Client: My target is an XRE family transcriptional regulator from Enterobacterales: MSISQGDKLALIRDSERLTKQQLVDLVGLNYTTYHGYERDKSRMTLDSAIKIFGHPRFHKYQDWFMYDRTDPSRGQIAPALAHNGPEKTQSDHSEKQTG

My starting nanobody is: EVQLLESGGGEVQPGGSLRLSCAASGFTFSSYAMSWYRQAPGKQREWVSVIVVSGRTIYAESVKGRFTISRDNAKNTLYLQMSSLRAEDTAVYYCARAEGLFGPSGVDSWGQGTLVTVKP

Computed backbone of the complex, before any changes:
């Protein structure tokens, strides 16, 4: 029923708009080790999971990663699959104000 | 405005193959994850596959190994190559711009759908 741990990690990282190097720098993991997790070449250790999901940026994905569950009332969400910036491109400054 | 237009549906024999296409417009296609969903008669719409911005592809267990999602960012087109089709694959297939992960409530834009019928 669920997708692989490596796929879940890649979705979380993509949702945060991070490279693998940026993620490992944030959570204190070795790049080659993390790369192996995303490719399902090695099983993620408990210590690695604690480093990732203990970090404030990724804690919100813990229940989804572990259980395929979300709980918005407790701040637990699934990673977003699509990203864009704000849909508006209004000038804030340096132009003129017509307000 | 976002527009998603599926094509390629039709009738096929069991074990056969079909390729679905989805022409996208009204947004920067290459900046979004794109997905396929399907809905069989009387059933809930279910997630089939997603291709994310980085190019990673992910599949529901029921289709893994039989379906291949791909995209051509130069043509703003999403594809689903379906093979080894079975009666249970009969459904309307929807192109979707994905926001949430594995439910219809996580989609912000839908296509009209294209019917795939696998004959007995």
């Amino acid at each position: 029923m669920s997708i692989s741990q490596g796929d879940k990690l890649a979705l979380i990282r993509d949702s945060e708009r991070l490279t693998k190097q940026q993620l490992v720098d944030l959570v204190g993991l070795n790049y080659t080790t993390y790369h192996g997790y995303e490719r399902d070449k090695s099983r993620m250790t408990l210590d690695s999971a604690i480093k990732i999901f203990g970090h404030p940026r990724f804690h919100k994905y813990q229940d989804w990663f572990m259980y395929d569950r979300t709980d918005p009332s407790r701040g637990q969400i699934a990673p977003a699959l699509a990203h864009n910036g704000p849909e508006k491109t209004q000038s804030d400054h340096s132009e003129k104000q017509t307000g | 405005e976002v527009q998603l237009l599926e094509s390629g549906g039709g009738e096929v024999q069991p074990g056969g193959s079909l390729r679905l296409s989805c022409a996208a417009s009204g947004f920067t296609f290459s900046s979004y994850a794109m997905s396929w969903y399907r809905q069989a008669p009387g059933k809930q719409r279910e997630w089939v596959s997603v291709i994310v911005v980085s190019g990673r592809t992910i599949y529901a267990e029921s289709v893994k190994g039989r379906f291949t999602i791909s995209r051509d960012n130069a043509k703003n087109t999403l594809y689903l190559q379906m093979s080894s089709l079975r009666a249970e694959d009969t459904a309307v297939y929807y192109c979707a711009r994905a926001e949430g992960l594995f439910g219809p409530s996580g989609v912000d834009s839908w296509g009209q759908g294209t019917l795939v019928t696998v004959k007995p």

Where do they meet?

Consultant: Numbering each chain sequentially, the site spans the target's helical residues Asp7, Ala10, Leu11, Asp14, Glu38 and Trp64, its N-terminus, and a loop around Leu81. All structures and binding outcomes here are computed, not measured.

Client: In the nanobody, does changing arginine 56 to phenylalanine and glutamate 99 to tryptophan gain affinity?

Consultant: No, predicted affinity falls. In the template, our best design so far, CDR2's Arg56 lies against target Ala10 and forms a salt bridge with Glu38, while CDR3's Glu99 shares a backbone hydrogen bond with target Leu81. The mutant cannot be placed reliably, and neither change can be blamed alone.

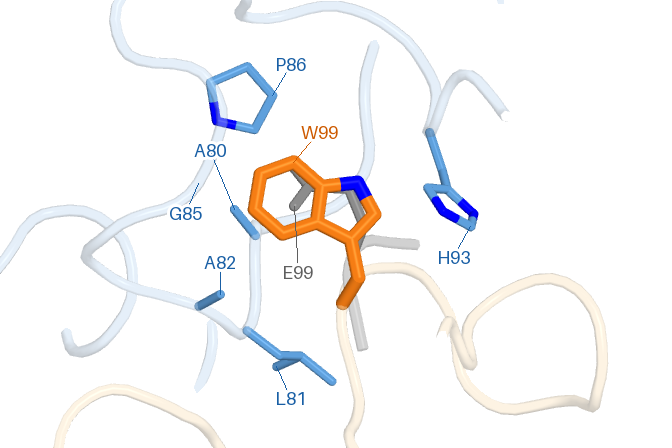
Glutamate 99 to tryptophan, with the old side chain gray, the new one orange, and target residues including Leu81 and Ala82 blue. Dashes in these pictures mark polar contacts in a single prediction; the text follows the consensus of the predictions, so the two can differ.

Client: Is tyrosine 32 to histidine an improvement over the template?

Consultant: No, it's predicted to be on par. Either ring at this CDR1 position rests against target Ala82.

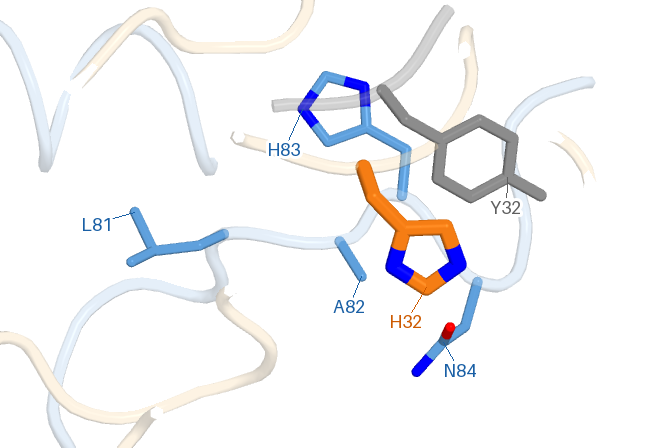
Tyrosine 32 to histidine, with target Leu81 through Asn84.

Client: Should I expect serine 31 to aspartate to leave binding intact, or change it?

Consultant: Expect it to stay intact. Ser31 in CDR1 only grazes target His83, and aspartate merely brushes His83 through Pro86.

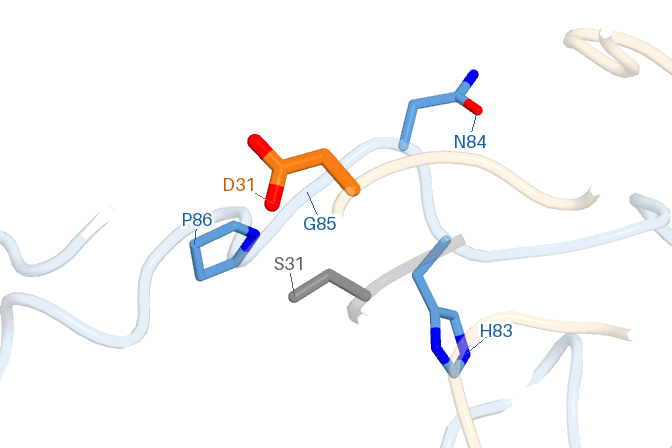
Serine 31 to aspartate, with target His83 through Pro86.

Client: Does tyrosine 32 to phenylalanine with valine 53 to leucine raise affinity?

Consultant: No, predicted affinity is unchanged. Phe32 still meets target Ala82. In CDR2, Val53 skims target Asp14, whereas leucine settles against Ala82 and His83. Framework Trp47 loses target Ile3, perhaps offsetting that.

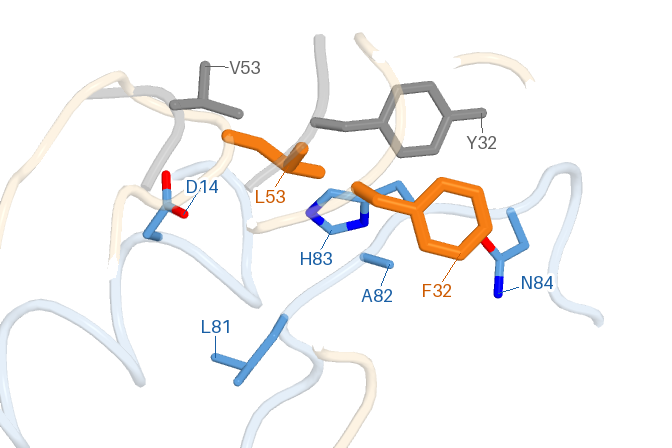
Valine 53 to leucine and tyrosine 32 to phenylalanine, with target Asp14, Ala82 and His83.

Client: Does tyrosine 59 to methionine improve on the template?

Consultant: No, computed binding is comparable. Neither side chain at this CDR2 position keeps contact with the target.

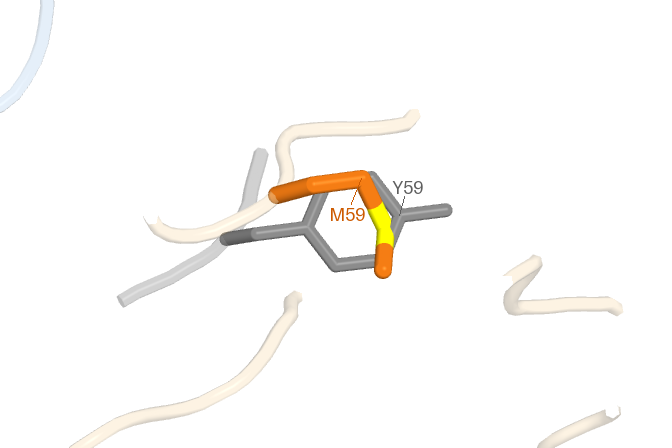
Tyrosine 59 to methionine, with no target residue near enough to draw.

Client: Would arginine 56 to tyrosine change binding?

Consultant: Yes, for the better in the predictions, so this mutant becomes the template. Tyrosine gives up the salt bridge to target Glu38 but keeps Ala10, and both lies against Asp7 and hydrogen-bonds to it. A ring with a polar tip seems to suit this helix, even though the nanobody's Trp47 loses target Ile3.

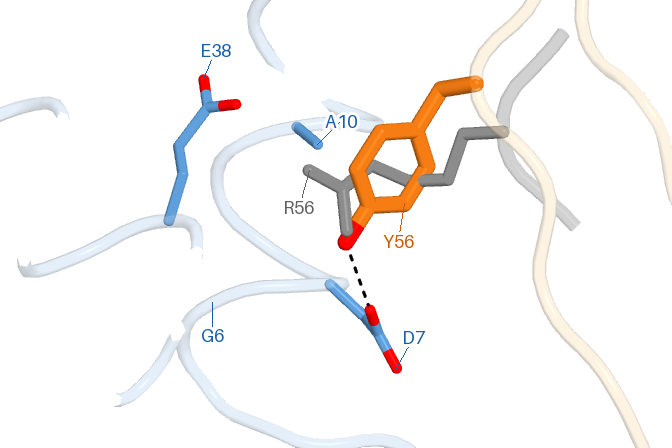
Arginine 56 to tyrosine, with target Asp7, Ala10 and Glu38.

Client: Is alanine 98 to glycine with glycine 100 to arginine a gain in affinity?

Consultant: No, modelled affinity drops. In CDR3, Ala98 sits against target Leu81, which Gly98 hardly reaches. Arg100 skims Leu81, as Gly100 does, adding only a glancing contact with target Gln97. Lost packing or altered loop flexibility could be responsible.

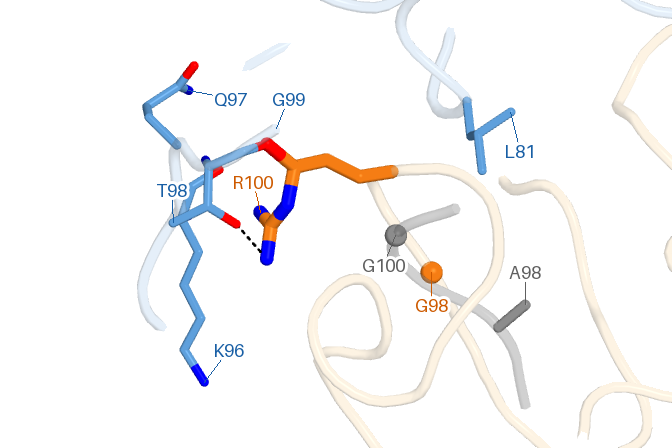
Alanine 98 to glycine and glycine 100 to arginine, with target Leu81 and Gln97.

Client: Is phenylalanine 102 to leucine an improvement?

Consultant: No, it's predicted to match the template. Both residues at this CDR3 position cover target Met1, Ile3 and Leu11, and leucine adds Leu81. This greasy patch apparently accepts either shape.

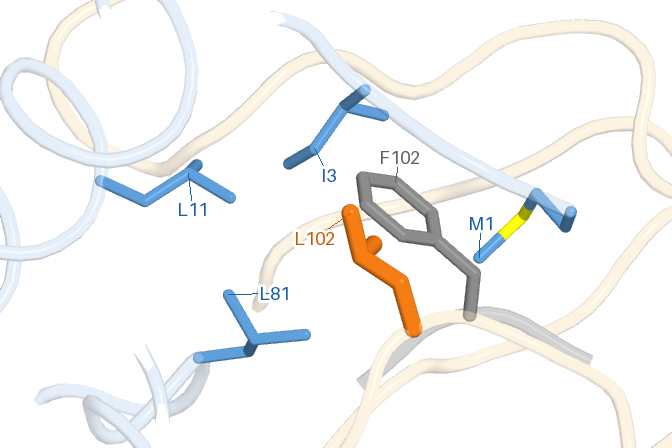
Phenylalanine 102 to leucine, with target Met1, Ile3, Leu11 and Leu81.

Client: Should glutamate 99 to threonine with leucine 101 to valine leave binding intact, or change it?

Consultant: Change it, for the better by prediction, and both enter the template. Thr99 keeps the backbone bond to target Leu81, adds one to Ala82 and nestles against that residue. Nearby in CDR3, Val101 retains target Ala78 but loses Trp64, while the nanobody's Trp47 regains target Ile3. These β-branched residues may favor backbone pairing, but their contributions can't be separated.

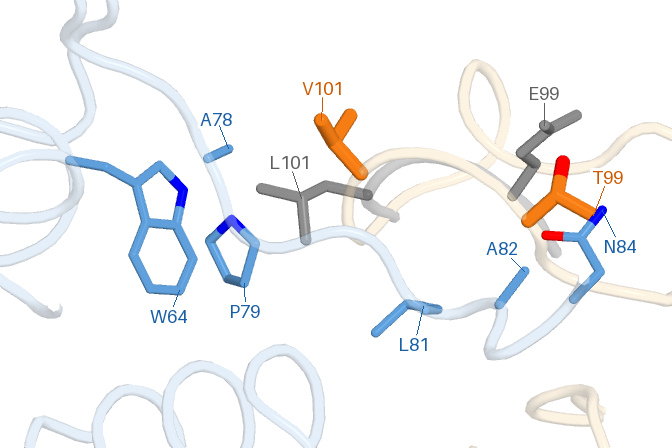
Glutamate 99 to threonine and leucine 101 to valine, with target Trp64, Ala78, Leu81 and Ala82.

Client: On this template, does phenylalanine 102 to leucine gain affinity?

Consultant: No, computed affinity holds steady. Leucine keeps target Met1 and Ile3 and trades Leu11 for Leu81, apparently an even hydrophobic exchange.

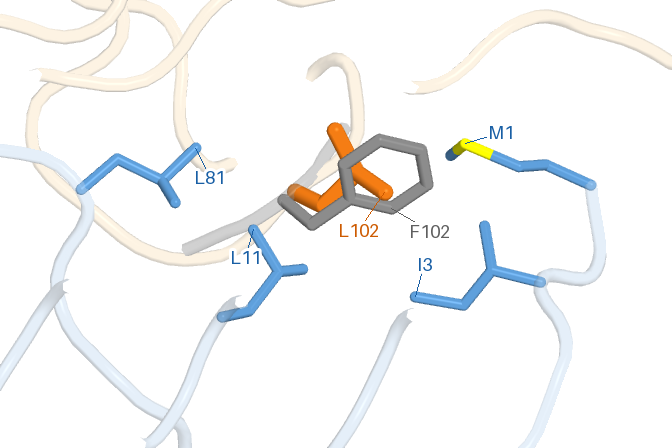
Phenylalanine 102 to leucine, with target Met1, Ile3, Leu11 and Leu81.

Client: Is the valine 101 to phenylalanine mutant an improvement?

Consultant: No, it's a predicted step backward. Valine rests on target Ala78, while phenylalanine finds no lasting contact. The ring may be too bulky to settle there.

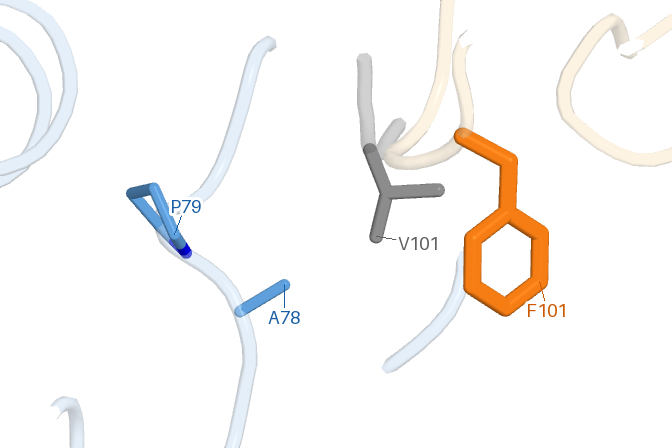
Valine 101 to phenylalanine, with target Ala78 and Pro79.

Client: Should I expect alanine 98 to glutamine to change binding?

Consultant: Expect a change for the better, making this the template. Glutamine touches target Leu81 more lightly than alanine. The nanobody's Val101 gains target Trp64, but its Trp47 loses target Ile3, and its Tyr56 loses a hydrogen bond to the backbone of target Glu38. These contacts don't clearly explain the gain.

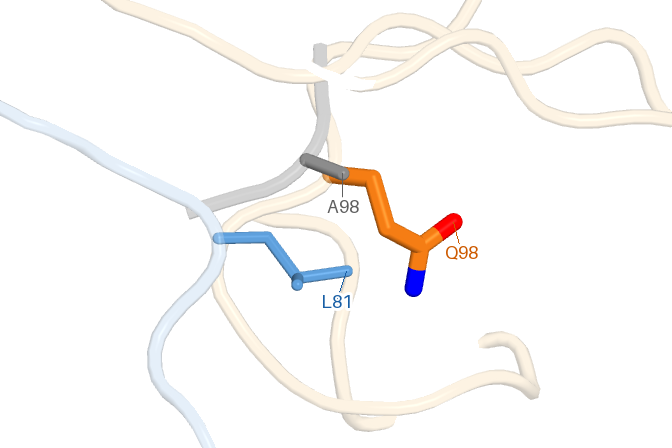
Alanine 98 to glutamine, with target Leu81.

Client: Does isoleucine 58 to arginine with glutamine 98 to phenylalanine increase affinity?

Consultant: No, predicted affinity falls sharply. CDR2's Ile58 lies against target Asp7 and Leu11, and the nanobody's Gln98 grazes target Leu81. The mutant has no dependable binding arrangement. A charge beside target Leu11 may be costly, though either change could contribute.

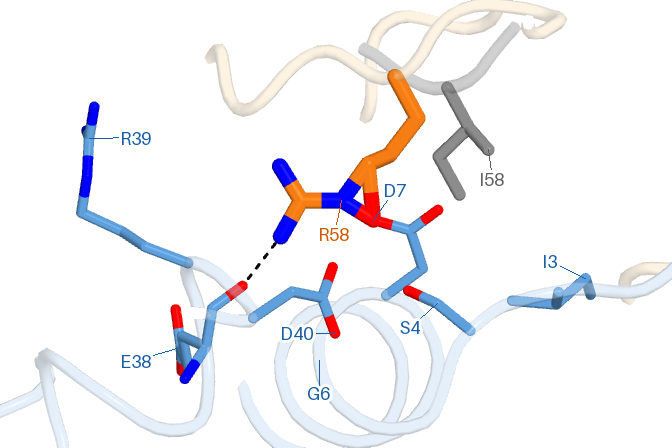
Isoleucine 58 to arginine, with target Ile3, Asp7 and Glu38.

Client: Is alanine 33 to serine better than the template?

Consultant: No, modelled binding is worse. This CDR1 residue keeps its packing and backbone bond with target Leu81, and serine adds a hydrogen bond to that backbone. The nanobody's Gln98 also closes on target Leu81, while its Val101 loses target Trp64. Perhaps the added bond doesn't repay stripping water from the hydroxyl.

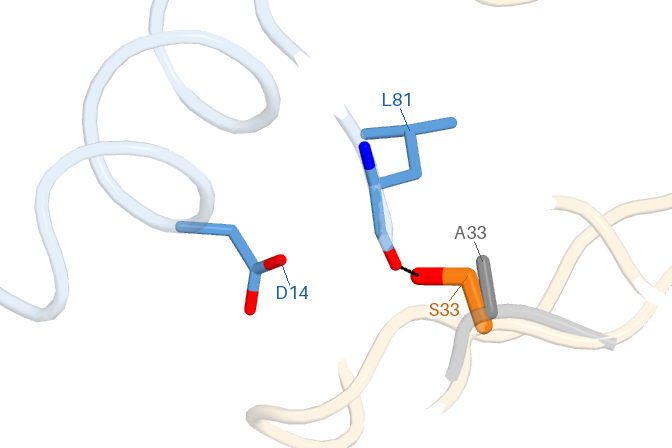
Alanine 33 to serine, with target Asp14 and Leu81.

Client: Would valine 52 to glutamate with threonine 99 to methionine leave binding intact?

Consultant: No, it's predicted to be far worse, with no trustworthy placement. In the template, CDR2's Val52 sits against target Asp14, and CDR3's Thr99 engages target Leu81 and Ala82. Glutamate could repel Asp14, but methionine may share the blame.

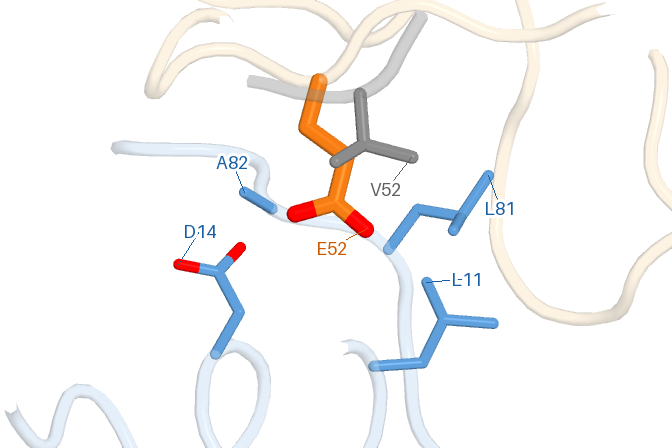
Valine 52 to glutamate, with target Leu11, Asp14, Leu81 and Ala82.

Client: Is serine 54 to glycine a gain-of-affinity change?

Consultant: No, predicted affinity is about the same. This CDR2 residue loses its side-chain hydrogen bond to target Asp14 but keeps the backbone one, suggesting the hydroxyl is dispensable.

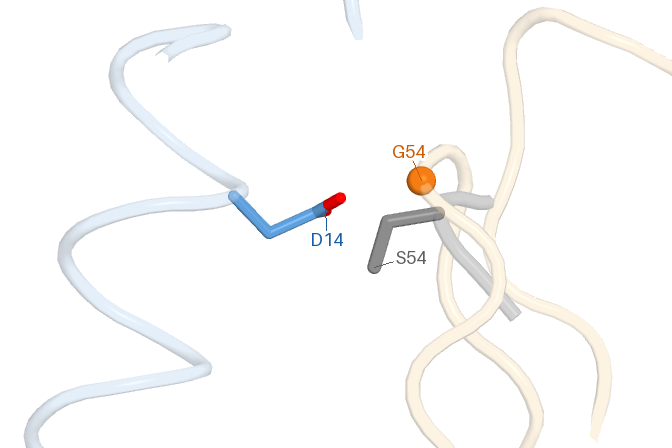
Serine 54 to glycine, with target Asp14.

Client: Is valine 52 to histidine an improvement?

Consultant: No, it's a large step backward in computed binding. Valine's fit against target Asp14 gives way to an uncertain placement of the nanobody. With the glutamate mutant, this suggests little tolerance for larger, polar residues here.

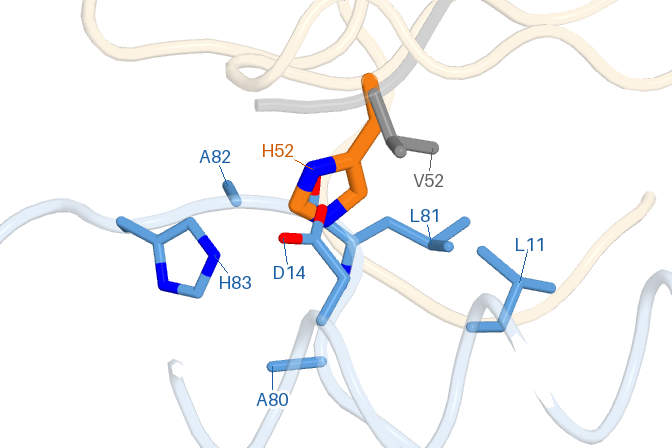
Valine 52 to histidine, with target Leu11, Asp14 and Leu81.

Client: Should tyrosine 32 to phenylalanine alone leave binding intact, or change it?

Consultant: Leave it intact, by prediction. The ring stays on target Ala82, and packing against Asn84 replaces a hydrogen bond to it.

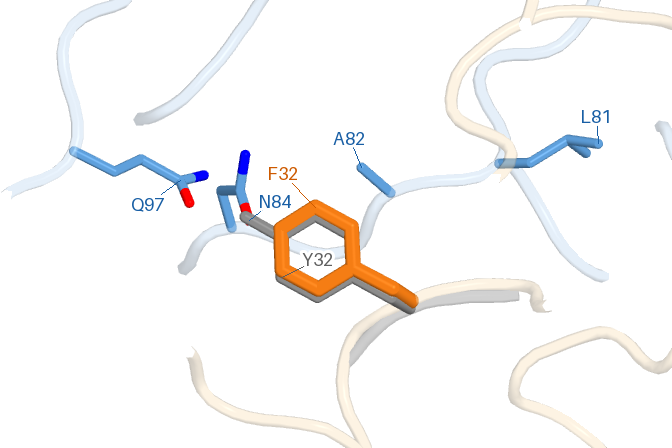
Tyrosine 32 to phenylalanine, with target Ala82 and Asn84.

Client: Does isoleucine 58 to lysine gain affinity?

Consultant: No, it greatly reduces predicted affinity. Isoleucine fits against target Asp7 and Leu11, whereas the lysine mutant finds no convincing fit. As with arginine, the spot seems to prefer hydrophobic packing to positive charge, despite the nearby aspartate.

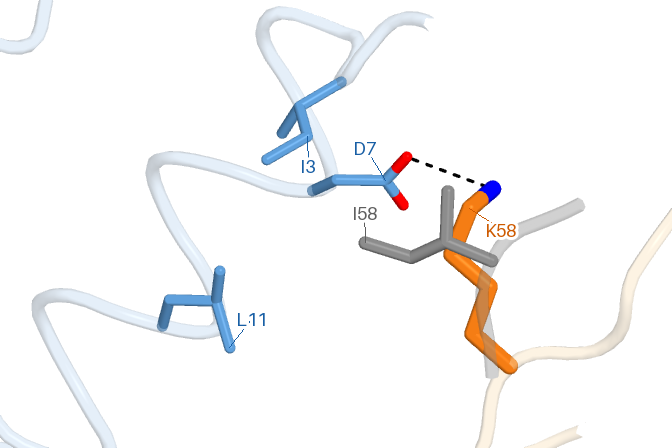
Isoleucine 58 to lysine, with target Ile3, Asp7 and Leu11.

Client: Which design ranks best overall?

Consultant: The one combining arginine 56 to tyrosine, alanine 98 to glutamine, glutamate 99 to threonine and leucine 101 to valine: EVQLLESGGGEVQPGGSLRLSCAASGFTFSSYAMSWYRQAPGKQREWVSVIVVSGYTIYAESVKGRFTISRDNAKNTLYLQMSSLRAEDTAVYYCARQTGVFGPSGVDSWGQGTLVTVKP

Its predicted binding is far better than the start's, with moderate confidence in the interface.

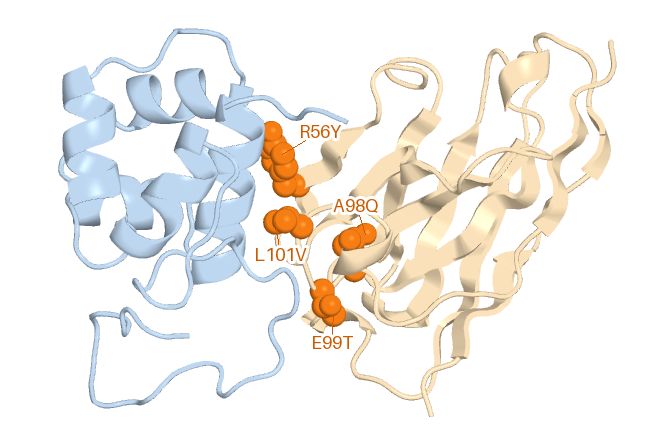
The final complex, with the target pale blue, the nanobody pale orange and side chains differing from the start as orange spheres.

Client: What does this target want from a binder?

Consultant: The predictions favor backbone hydrogen bonds from nanobody positions 31, 33 and 99 to the target's Leu81 to His83 loop, and from positions 53 and 54 to target Asp14. Against the helix bearing Asp14, they favor a nanobody with compact Val52, hydrophobic Ile58 and the hydrogen-bonding ring of Tyr56. In CDR3 they prefer Gln98, Thr99 together with Val101, and phenylalanine or leucine at 102 for the target's greasy N-terminus. Nanobody position 32 accepts several rings, and 31, 54 and 59 tolerate the changes tried.

They disfavor serine at 33, phenylalanine at 101 and, most strongly, larger polar residues at 52 or positive charge at 58.